Side-chain swaps in a nanobody against a Rap1a immunity protein domain

The target is a Rap1a immunity protein domain-containing protein from a Gammaproteobacteria bacterium.

Target sequence: MRRKGLLKWTLAALLISSAHSAKALNATRCVFLAKAYEFHLQDPATLSQSQAFDAAFFLGYVAGFVGAERSFTLPRESTLADWADIVGRFAKTHPELHDRSRAECVFKALTEAFQQA

Starting nanobody, numbered sequentially along the chain: QVQLVESGGGLVQAGGSLRLSCAASGRTQSLLTMGWFRQAPGKEREFVAAIRLVRGSTYYADSVKGRFTISRDNAKNTVYLQMNSLKPEDTAVYYCAASVFSNPRSMERKYYKYWGQGTQVTVSS

Computed backbone of the complex, before any changes:
């Protein structure tokens, strides 16, 4: 009885821990940008609370990255909406980069769009 | 590194129609707006129409509203300008242009980074 019960709880704990770890890794990776951008494009009324949070976090992350990044100057005429579309489309069209950090993808996307180096 | 290639220009009678196409190639994922400008002989290049590539919003010069329609096919990286009820005043070289900006200022020529070589449209009376 105790051994059977312990095995059930151990398997459940491993499955929960494994799912949690995978979600955390995705959130720091470029693939997060692609997924959160898809939620950002959808009607807010269709989103779960978790999806709405990810869409909002995506916008905040891009804005914060631009505010902190000192190696390039973005045109005055560009907006957060522009940056989000550039970053999100870049991530969607570069699945080979999905395991890279989300910071690397934001930098690459914005540099490719606005700088000619 | 984006290349724009226009097609569909030609000679047409007043009241007629033409459809212009502009195909984009290269690193097109950063493009947020595509549009059309035109230049008549002896005149400045002027805005005609633009479309936001993500959201599909459209913008038109007053002189073409109701007669011209801009549309997009994102799968082909192509935009179209359907020109109806053409007038001799529409005679010009039509240039495709692409921008990394999506704001209302996309009517201004200076925000377009990439340009096609132009296609002639001639409307006879």
């Amino acid at each position: 009885m105790r051994r059977k019960g312990l095995l059930k709880w151990t398997l459940a704990a491993l499955l929960i821990s494994s799912a949690h770890s995978a979600k955390a890794l995705n959130a720091t990776r470029c693939v997060f940008l692609a997924k959160a951008y898809e939620f950002h494009l959808q009607d807010p009324a269709t989103l779960s609370q978790s999806q709405a949070f990810d869409a909002a976090f995506f916008l905040g992350y891009v804005a914060g990255f631009v505010g902190a990044e000192r190696s390039f100057t973005l045109p005055r005429e560009s907006t957060l909406a522009d940056w989000a579309d550039i970053v999100g489309r870049f991530a969607k069209t570069h699945p080979e980069l999905h395991d890279r950090s989300r910071a690397e993808c934001v930098f690459k996307a914005l540099t490719e769009a606005f700088q000619q180096a | 590194q984006v290349q724009l290639v226009e097609s569909g220009g030609g000679l047409v009678q007043a009241g007629g129609s033409l459809r212009l196409s502009c195909a984009a190639s290269g690193r097109t994922q950063s493009l947020l707006t595509m549009g059309w400008f035109r230049q008549a002989p002896g005149k400045e290049r002027e805005f005609v129409a633009a479309i936001r590539l993500v959201r599909g919003s459209t913008y038109y010069a007053d002189s073409v509203k109701g007669r011209f329609t801009i549309s997009r096919d994102n799968a082909k990286n192509t935009v179209y300008l359907q020109m109806n009820s053409l007038k001799p005043e529409d005679t010009a070289v039509y240039y495709c242009a692409a921008s990394v900006f999506s704001n209302p200022r996309s009517m201004e020529r200076k925000y377009y980074k990439y340009w096609g070589q132009g296609t002639q449209v001639t409307v006879s009376s």

The structures and binding effects described here may be plausible, but all are computed and none is measured.

The first mutant is S30N+V100T. In the nanobody, Ser30 of CDR1 rests against the target's Ala113, and Val100 of CDR3 against its Phe114. Computed binding drops sharply, and the nanobody can no longer be placed reliably. A hydroxyl may be unwelcome beside the Phe114 ring, though either swap could be responsible. The starting design remains the baseline.

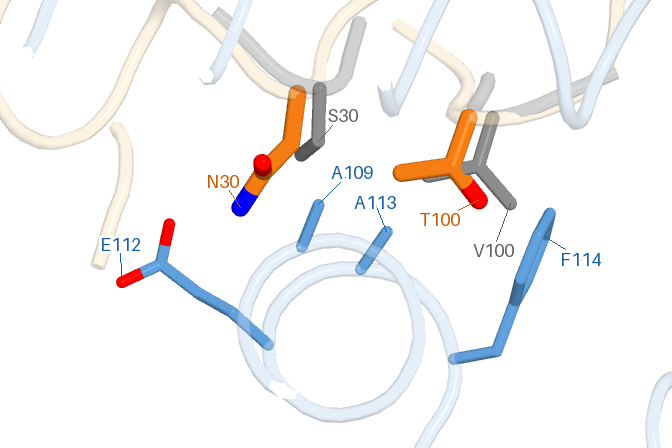
S30N+V100T near target Ala113 and Phe114, with old side chains in gray, new ones in orange and target residues in blue. Only one of the repeated predictions is pictured each time, with dashes for its possible hydrogen bonds; a bond that most other predictions lack is treated as absent in the text.

S30G+Y111S removes the side chain facing target Ala113 and the CDR3 ring that lies against target Glu77. The modelled interaction gets weaker, with no dependable structure for the complex. Lost contact surface and a floppier CDR1 are both possible causes.

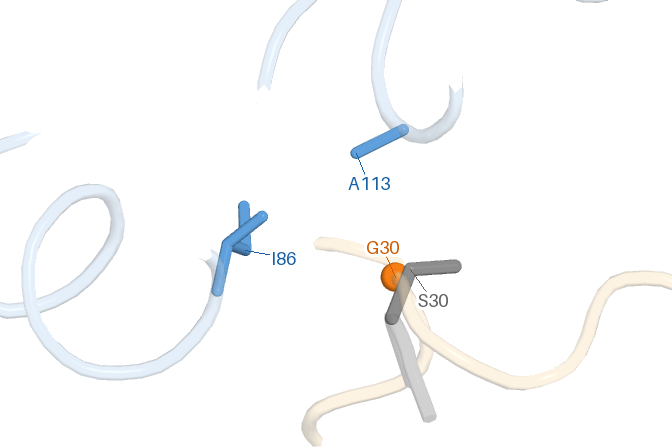
S30G beside target Ile86 and Ala113.

L32F+Y111W enlarges two binder residues: Leu32 in CDR1, which sits against target Asp82, Asp85 and Ile86, and Tyr111, next to target Glu77. This is expected to hurt badly. No clear binding mode emerges, so it is only an inference that one of the larger rings lacks room.

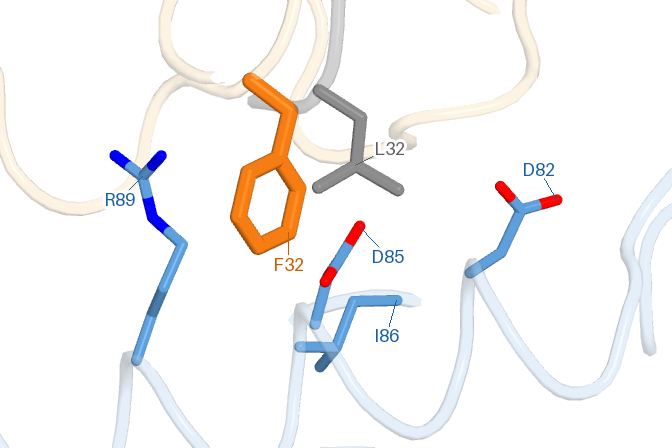
L32F among target Asp82, Asp85, Ile86 and Arg89.

L31T+V54F+F101D alters each CDR. Leu31 hydrogen-bonds through its backbone to target Arg89, Val54 touches target Asp85, and Phe101 covers the target's Pro75, Glu77 and Ser78. Computed binding goes down steeply, leaving the nanobody's position uncertain. An aspartate close to Glu77 could well be repelled, but the other swaps may share the blame.

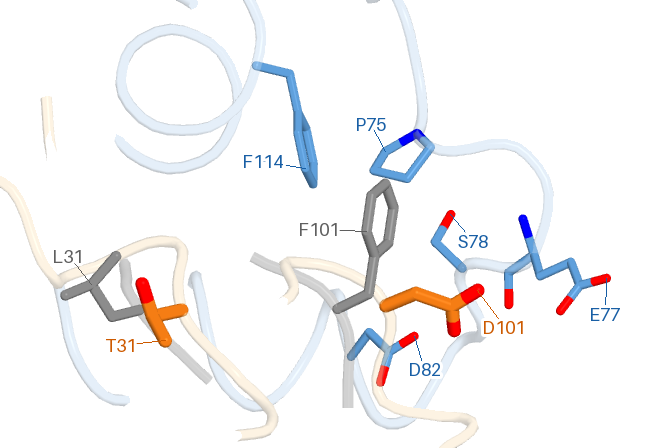
F101D and L31T, with target Pro75, Glu77, Ser78, Asp82 and Phe114.

In R27G+F101W, the residues replaced are CDR1's Arg27, salt-bridged to target Glu112, and Phe101, on the target loop around Glu77. The modelled interaction becomes much weaker, and its geometry is unresolved. Glycine cannot make the salt bridge, and tryptophan may be too bulky for that loop.

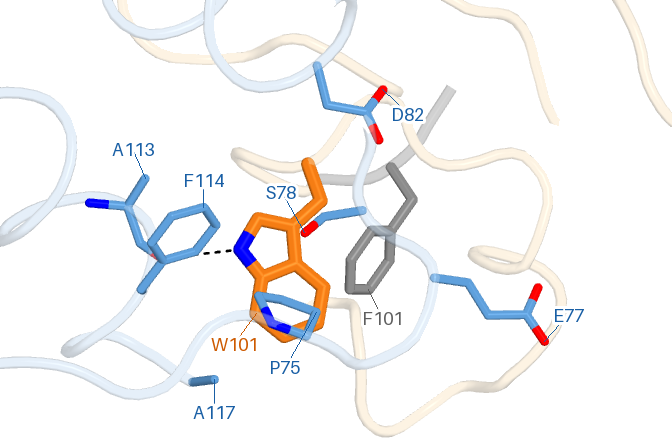
F101W near target Pro75, Glu77, Ser78 and Phe114.

Next comes T28Q+R52K+S102Y. Thr28 in CDR1 only grazes target Arg89, Arg52 in CDR2 has no lasting contact, and Ser102 in CDR3 hydrogen-bonds to target Asp82 through both backbone and side chain. The result is a large fall in computed binding, with no trustworthy placement. The likeliest suspect is Tyr102, a big ring where a small residue approaches the target closely.

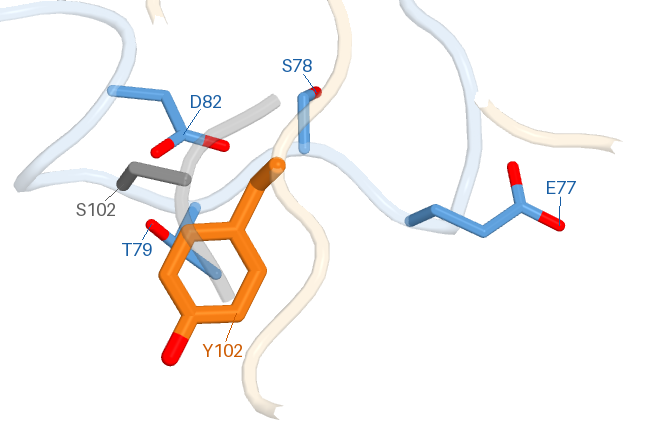
S102Y laid onto the baseline's pose, beside target Glu77, Ser78, Thr79 and Asp82.

Q29N shortens a CDR1 side chain by one methylene. Gln29 hydrogen-bonds to target Glu112 and, through its backbone, to target Arg89. Computed binding goes up, and this mutant becomes the baseline. Asn29 keeps the bond to Glu112 and, although the backbone bond drops out, now lies against the target's Arg89 and Phe90. The shorter amide probably fits more snugly along that helix.

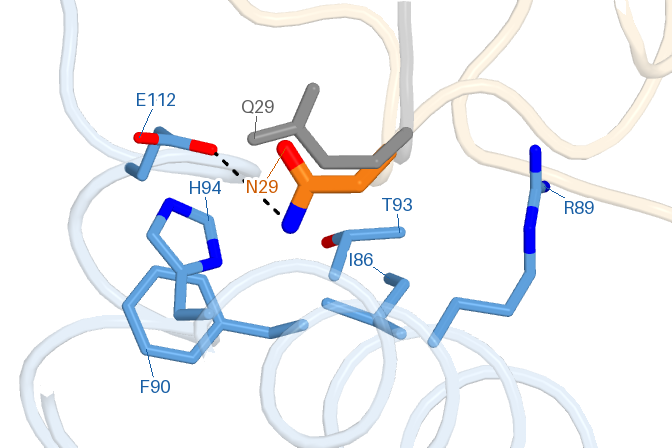
Q29N near target Arg89, Phe90 and Glu112.

R27G+S102L+K113P replaces three polar binder residues. Arg27 pairs with target Glu112, Ser102 bonds to target Asp82, and Lys113 in CDR3 bonds to the backbone of the target's Ala113. Together the swaps are expected to hurt a great deal, and the complex has no well-defined arrangement. None of the new side chains can make those bonds, which may be explanation enough.

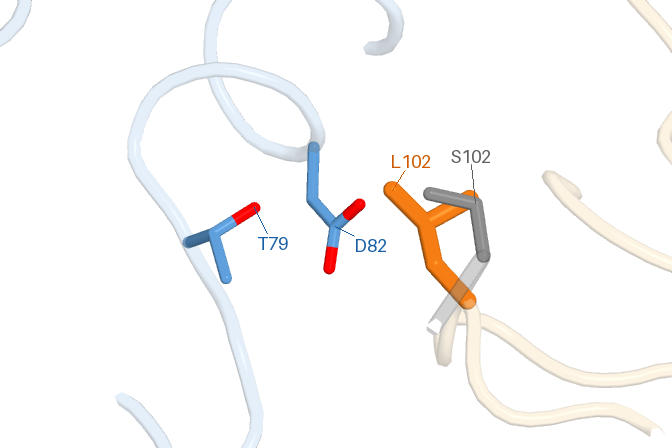
S102L superposed on the baseline's pose, next to target Thr79 and Asp82.

R27K+V100P+F101L changes the arginine paired with target Glu112, the valine on target Phe114 and the phenylalanine over target Pro75, Glu77 and Ser78. The modelled interaction gets much stronger, and all three swaps carry forward. Lys27 preserves the salt bridge and Pro100 the Phe114 contact, while Leu101 trades Pro75 for Phe114. The binder's Asn29 also gains a backbone bond to target Arg89. Proline may steady CDR3 while leucine lets it seat better, but their contributions cannot be separated from each other or from that of Lys27.

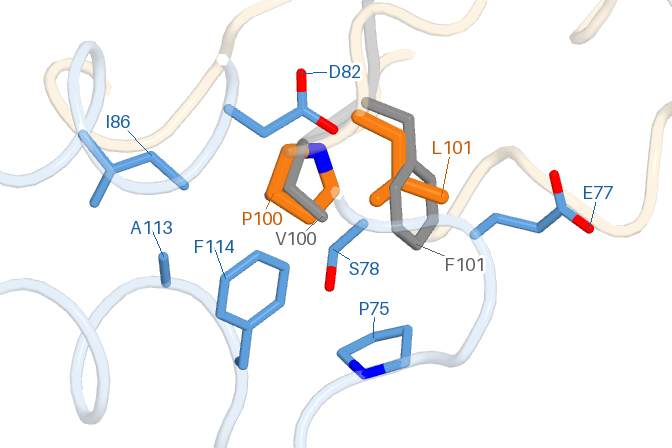
V100P and F101L, with target Pro75, Glu77, Ser78 and Phe114.

N29W+S30I makes CDR1 more hydrophobic where Asn29 bonds to target Arg89 and Glu112 and Ser30 meets target Ala113. The pair is expected to help and joins the baseline. Trp29 gives up the hydrogen bond to Glu112 but keeps the backbone bond, and spreads across the target's Ile86, Arg89, Phe90, His94, Ala109 and Glu112. Ile30 simply stays on Ala113, so burial of the indole between the target's helices is the likelier source of the gain.

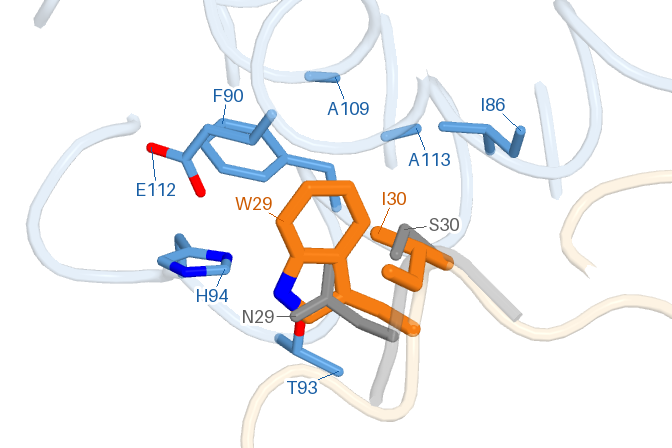
N29W+S30I among target Ile86, Phe90, His94, Ala109, Glu112 and Ala113.

K27R+L32I restores arginine opposite target Glu112 and puts an isomer in place of the leucine touching target Asp82, Asp85 and Ile86. Computed binding goes down. Arg27 still forms the salt bridge, whereas Ile32 loses touch with Asp82. Branching nearer the backbone may suit this spot poorly, though the arginine could also contribute.

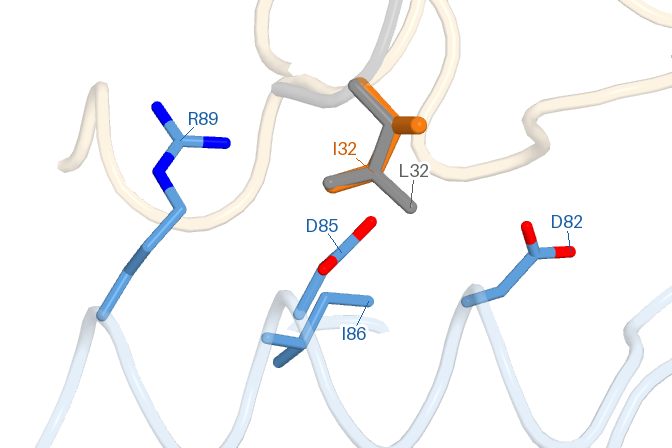
L32I beside target Asp82, Asp85, Ile86 and Arg89.

I30S+K113Y returns serine to the position facing target Ala113 and replaces the binder's Lys113, which bonds to that alanine's backbone and leans on target Gln116. The modelled interaction strengthens, making this the baseline. Ser30 holds the Ala113 contact, and Tyr113 lies against target Phe114 and Gln116. Elsewhere, the binder's Trp29 now reaches Ala113, and its framework Gln1 meets target Ala117. Aromatic packing against Phe114 is an appealing explanation, though the return to serine may matter too.

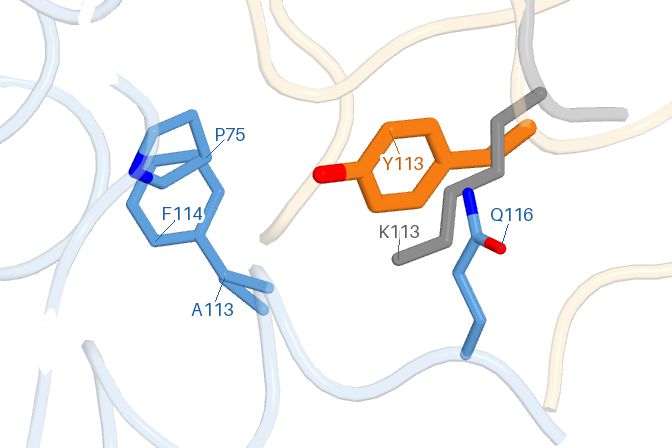
K113Y near target Pro75, Ala113, Phe114 and Gln116.

S102A removes the hydroxyl that hydrogen-bonds to target Asp82. Computed binding is essentially unchanged, and the baseline keeps serine. Ala102 bonds to Asp82 through its backbone, so the hydroxyl seems dispensable. Given the earlier mutants carrying tyrosine or leucine here, small size may be what counts.

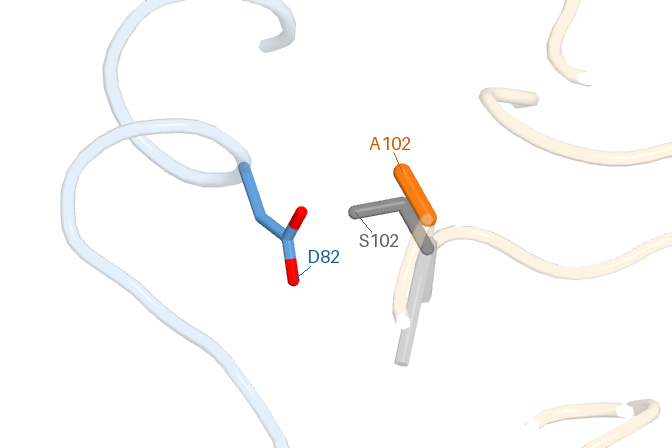
S102A opposite target Asp82.

P100I+L101F exchanges the proline on target Phe114 and the leucine now touching target Glu77 and Ser78. The modelled interaction weakens. Ile100 keeps the Phe114 contact and Phe101 adds target Pro75, but there are losses further away: the binder's Gln1 leaves target Ala117, its Tyr113 leaves Phe114, and its Thr28 loses a backbone bond to target Arg89. This suggests that the two CDR3 residues influence how the whole nanobody sits.

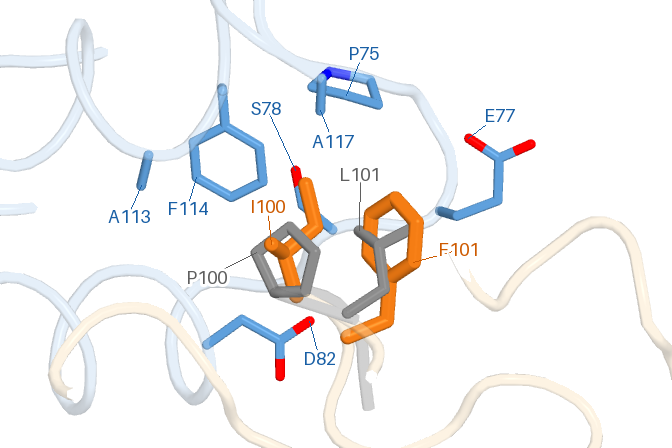
P100I+L101F, with target Pro75, Glu77, Ser78, Phe114 and Ala117.

Y111I+Y113F alters two CDR3 tyrosines, the first against target Glu77 and the second against target Phe114 and Gln116. The swaps are expected to make little difference and are not kept. Phe113 holds the same partners, Ile111 makes no persistent contact, and the binder's Thr28 loses its bond to target Arg89. Apparently neither the hydroxyl at 113 nor the ring at 111 is essential.

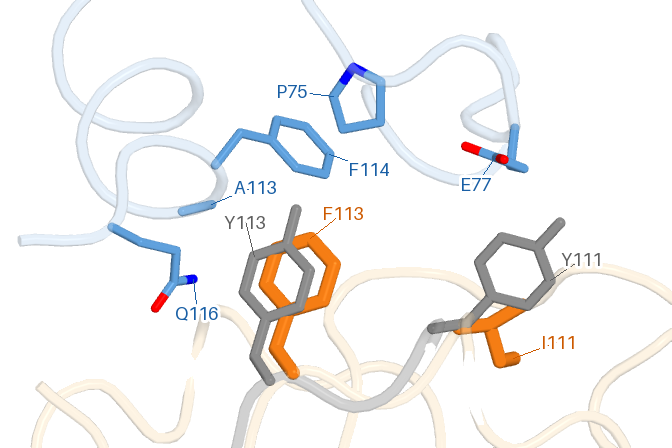
Y111I+Y113F near target Glu77, Phe114 and Gln116.

W29Q+R55Y+Y111H replaces the tryptophan between the target's helices, the CDR2 arginine salt-bridged to target Asp85, and the tyrosine on target Glu77. Computed binding falls a long way. Gln29 bonds to target Arg89 and Glu112 but covers far less surface, Tyr55 offers Asp85 a neutral hydrogen bond, and His111 stays on Glu77. The binder's Gln1 contact and Thr28 backbone bond also go. Losing the indole probably costs most, with the missing salt bridge a possible addition.

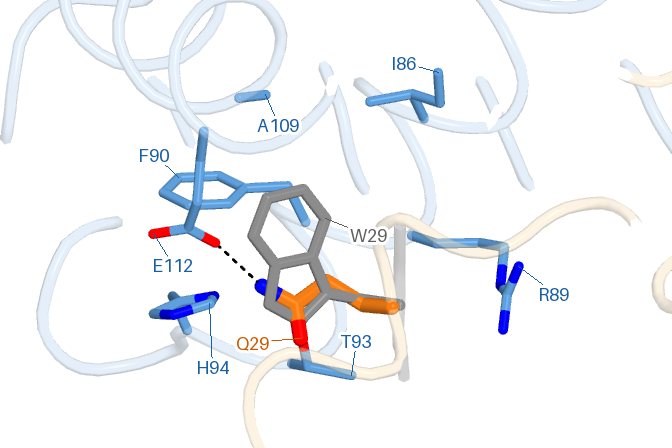
W29Q among target Ile86, Arg89, Phe90, His94, Ala109 and Glu112.

L31R changes a CDR1 residue whose contact with the target is a backbone hydrogen bond to Arg89. This swap alone makes the modelled interaction far weaker, and no convincing complex forms. The backbone bond does not explain that, since arginine could make it too. Perhaps the new charge is repelled by Arg89, or leucine supports the shape of CDR1.

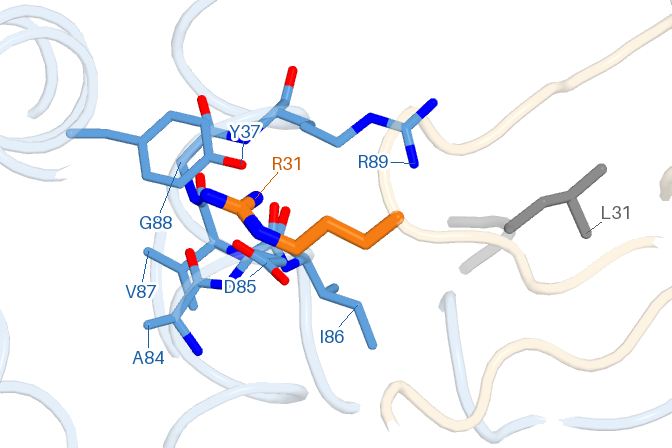
L31R overlaid on the baseline's pose, near target Tyr37, Asp85, Ile86 and Arg89.

L32N+Y113Q puts amides in place of the leucine against target Asp82, Asp85 and Ile86 and the tyrosine against target Phe114 and Gln116. Computed binding holds roughly level, and the baseline stands. Asn32 hydrogen-bonds to target Arg89 and the backbone of Asp82, while Gln113 only brushes target Ala113, and the binder's Gln1 contact and Thr28 backbone bond disappear. The new bonds at 32 may offset the losses, so neither swap is necessarily neutral alone.

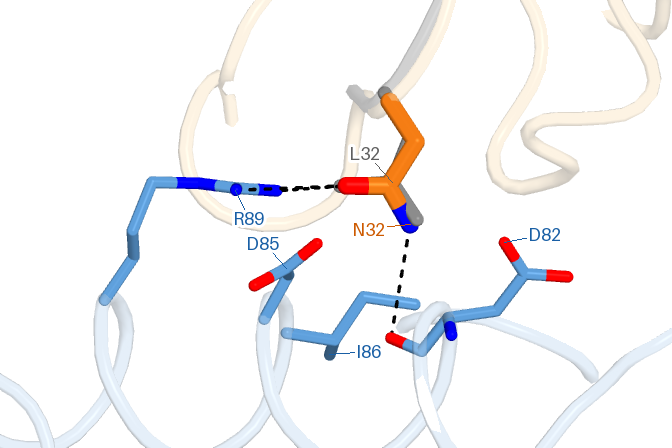
L32N beside target Asp82, Asp85, Ile86 and Arg89.

The best design overall is the baseline reached with I30S+K113Y. It differs from the start by R27K+Q29W+V100P+F101L+K113Y, its interface is predicted with confidence, and its computed binding is far stronger than the starting nanobody's.

Final sequence: QVQLVESGGGLVQAGGSLRLSCAASGKTWSLLTMGWFRQAPGKEREFVAAIRLVRGSTYYADSVKGRFTISRDNAKNTVYLQMNSLKPEDTAVYYCAASPLSNPRSMERKYYYYWGQGTQVTVSS

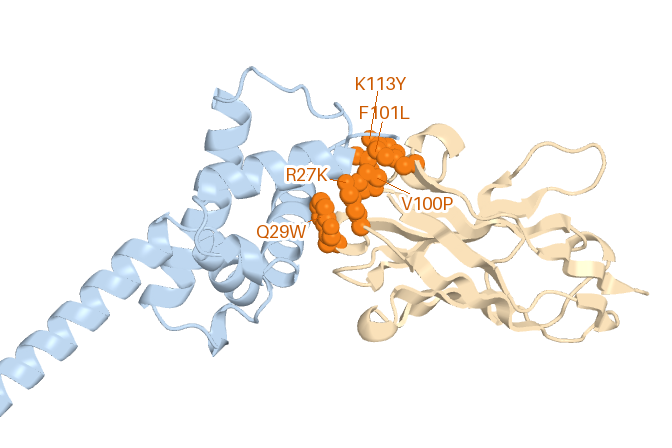
The whole final complex, with the target in pale blue, the binder in pale orange and the side chains that differ from the start as orange spheres.

Against this target, the predictions favor a CDR1 that covers the helical surface around the target's Ile86, Phe90 and Ala109. That means tryptophan at binder position 29, a positive residue at 27 opposite target Glu112, and leucine at 31, with the loop's backbone bonding to target Arg89. Position 32 appears to suit leucine or the similarly shaped asparagine. In CDR2, the favored design retains Val54 and Arg55 against target Asp85, although neither is tested alone.

In CDR3, the predictions favor proline and leucine together at 100 and 101, facing the target's Phe114 and its Glu77 loop, a small residue at 102 beside target Asp82, and probably an aromatic ring at 113 against Phe114. Position 111 looks more forgiving. The clearest thing to avoid is arginine at 31. On the less certain evidence of combined swaps, the predictions also disfavor glycine at 27, phenylalanine or isoleucine at 32, an acid or a large ring at 101, and bulk at 102.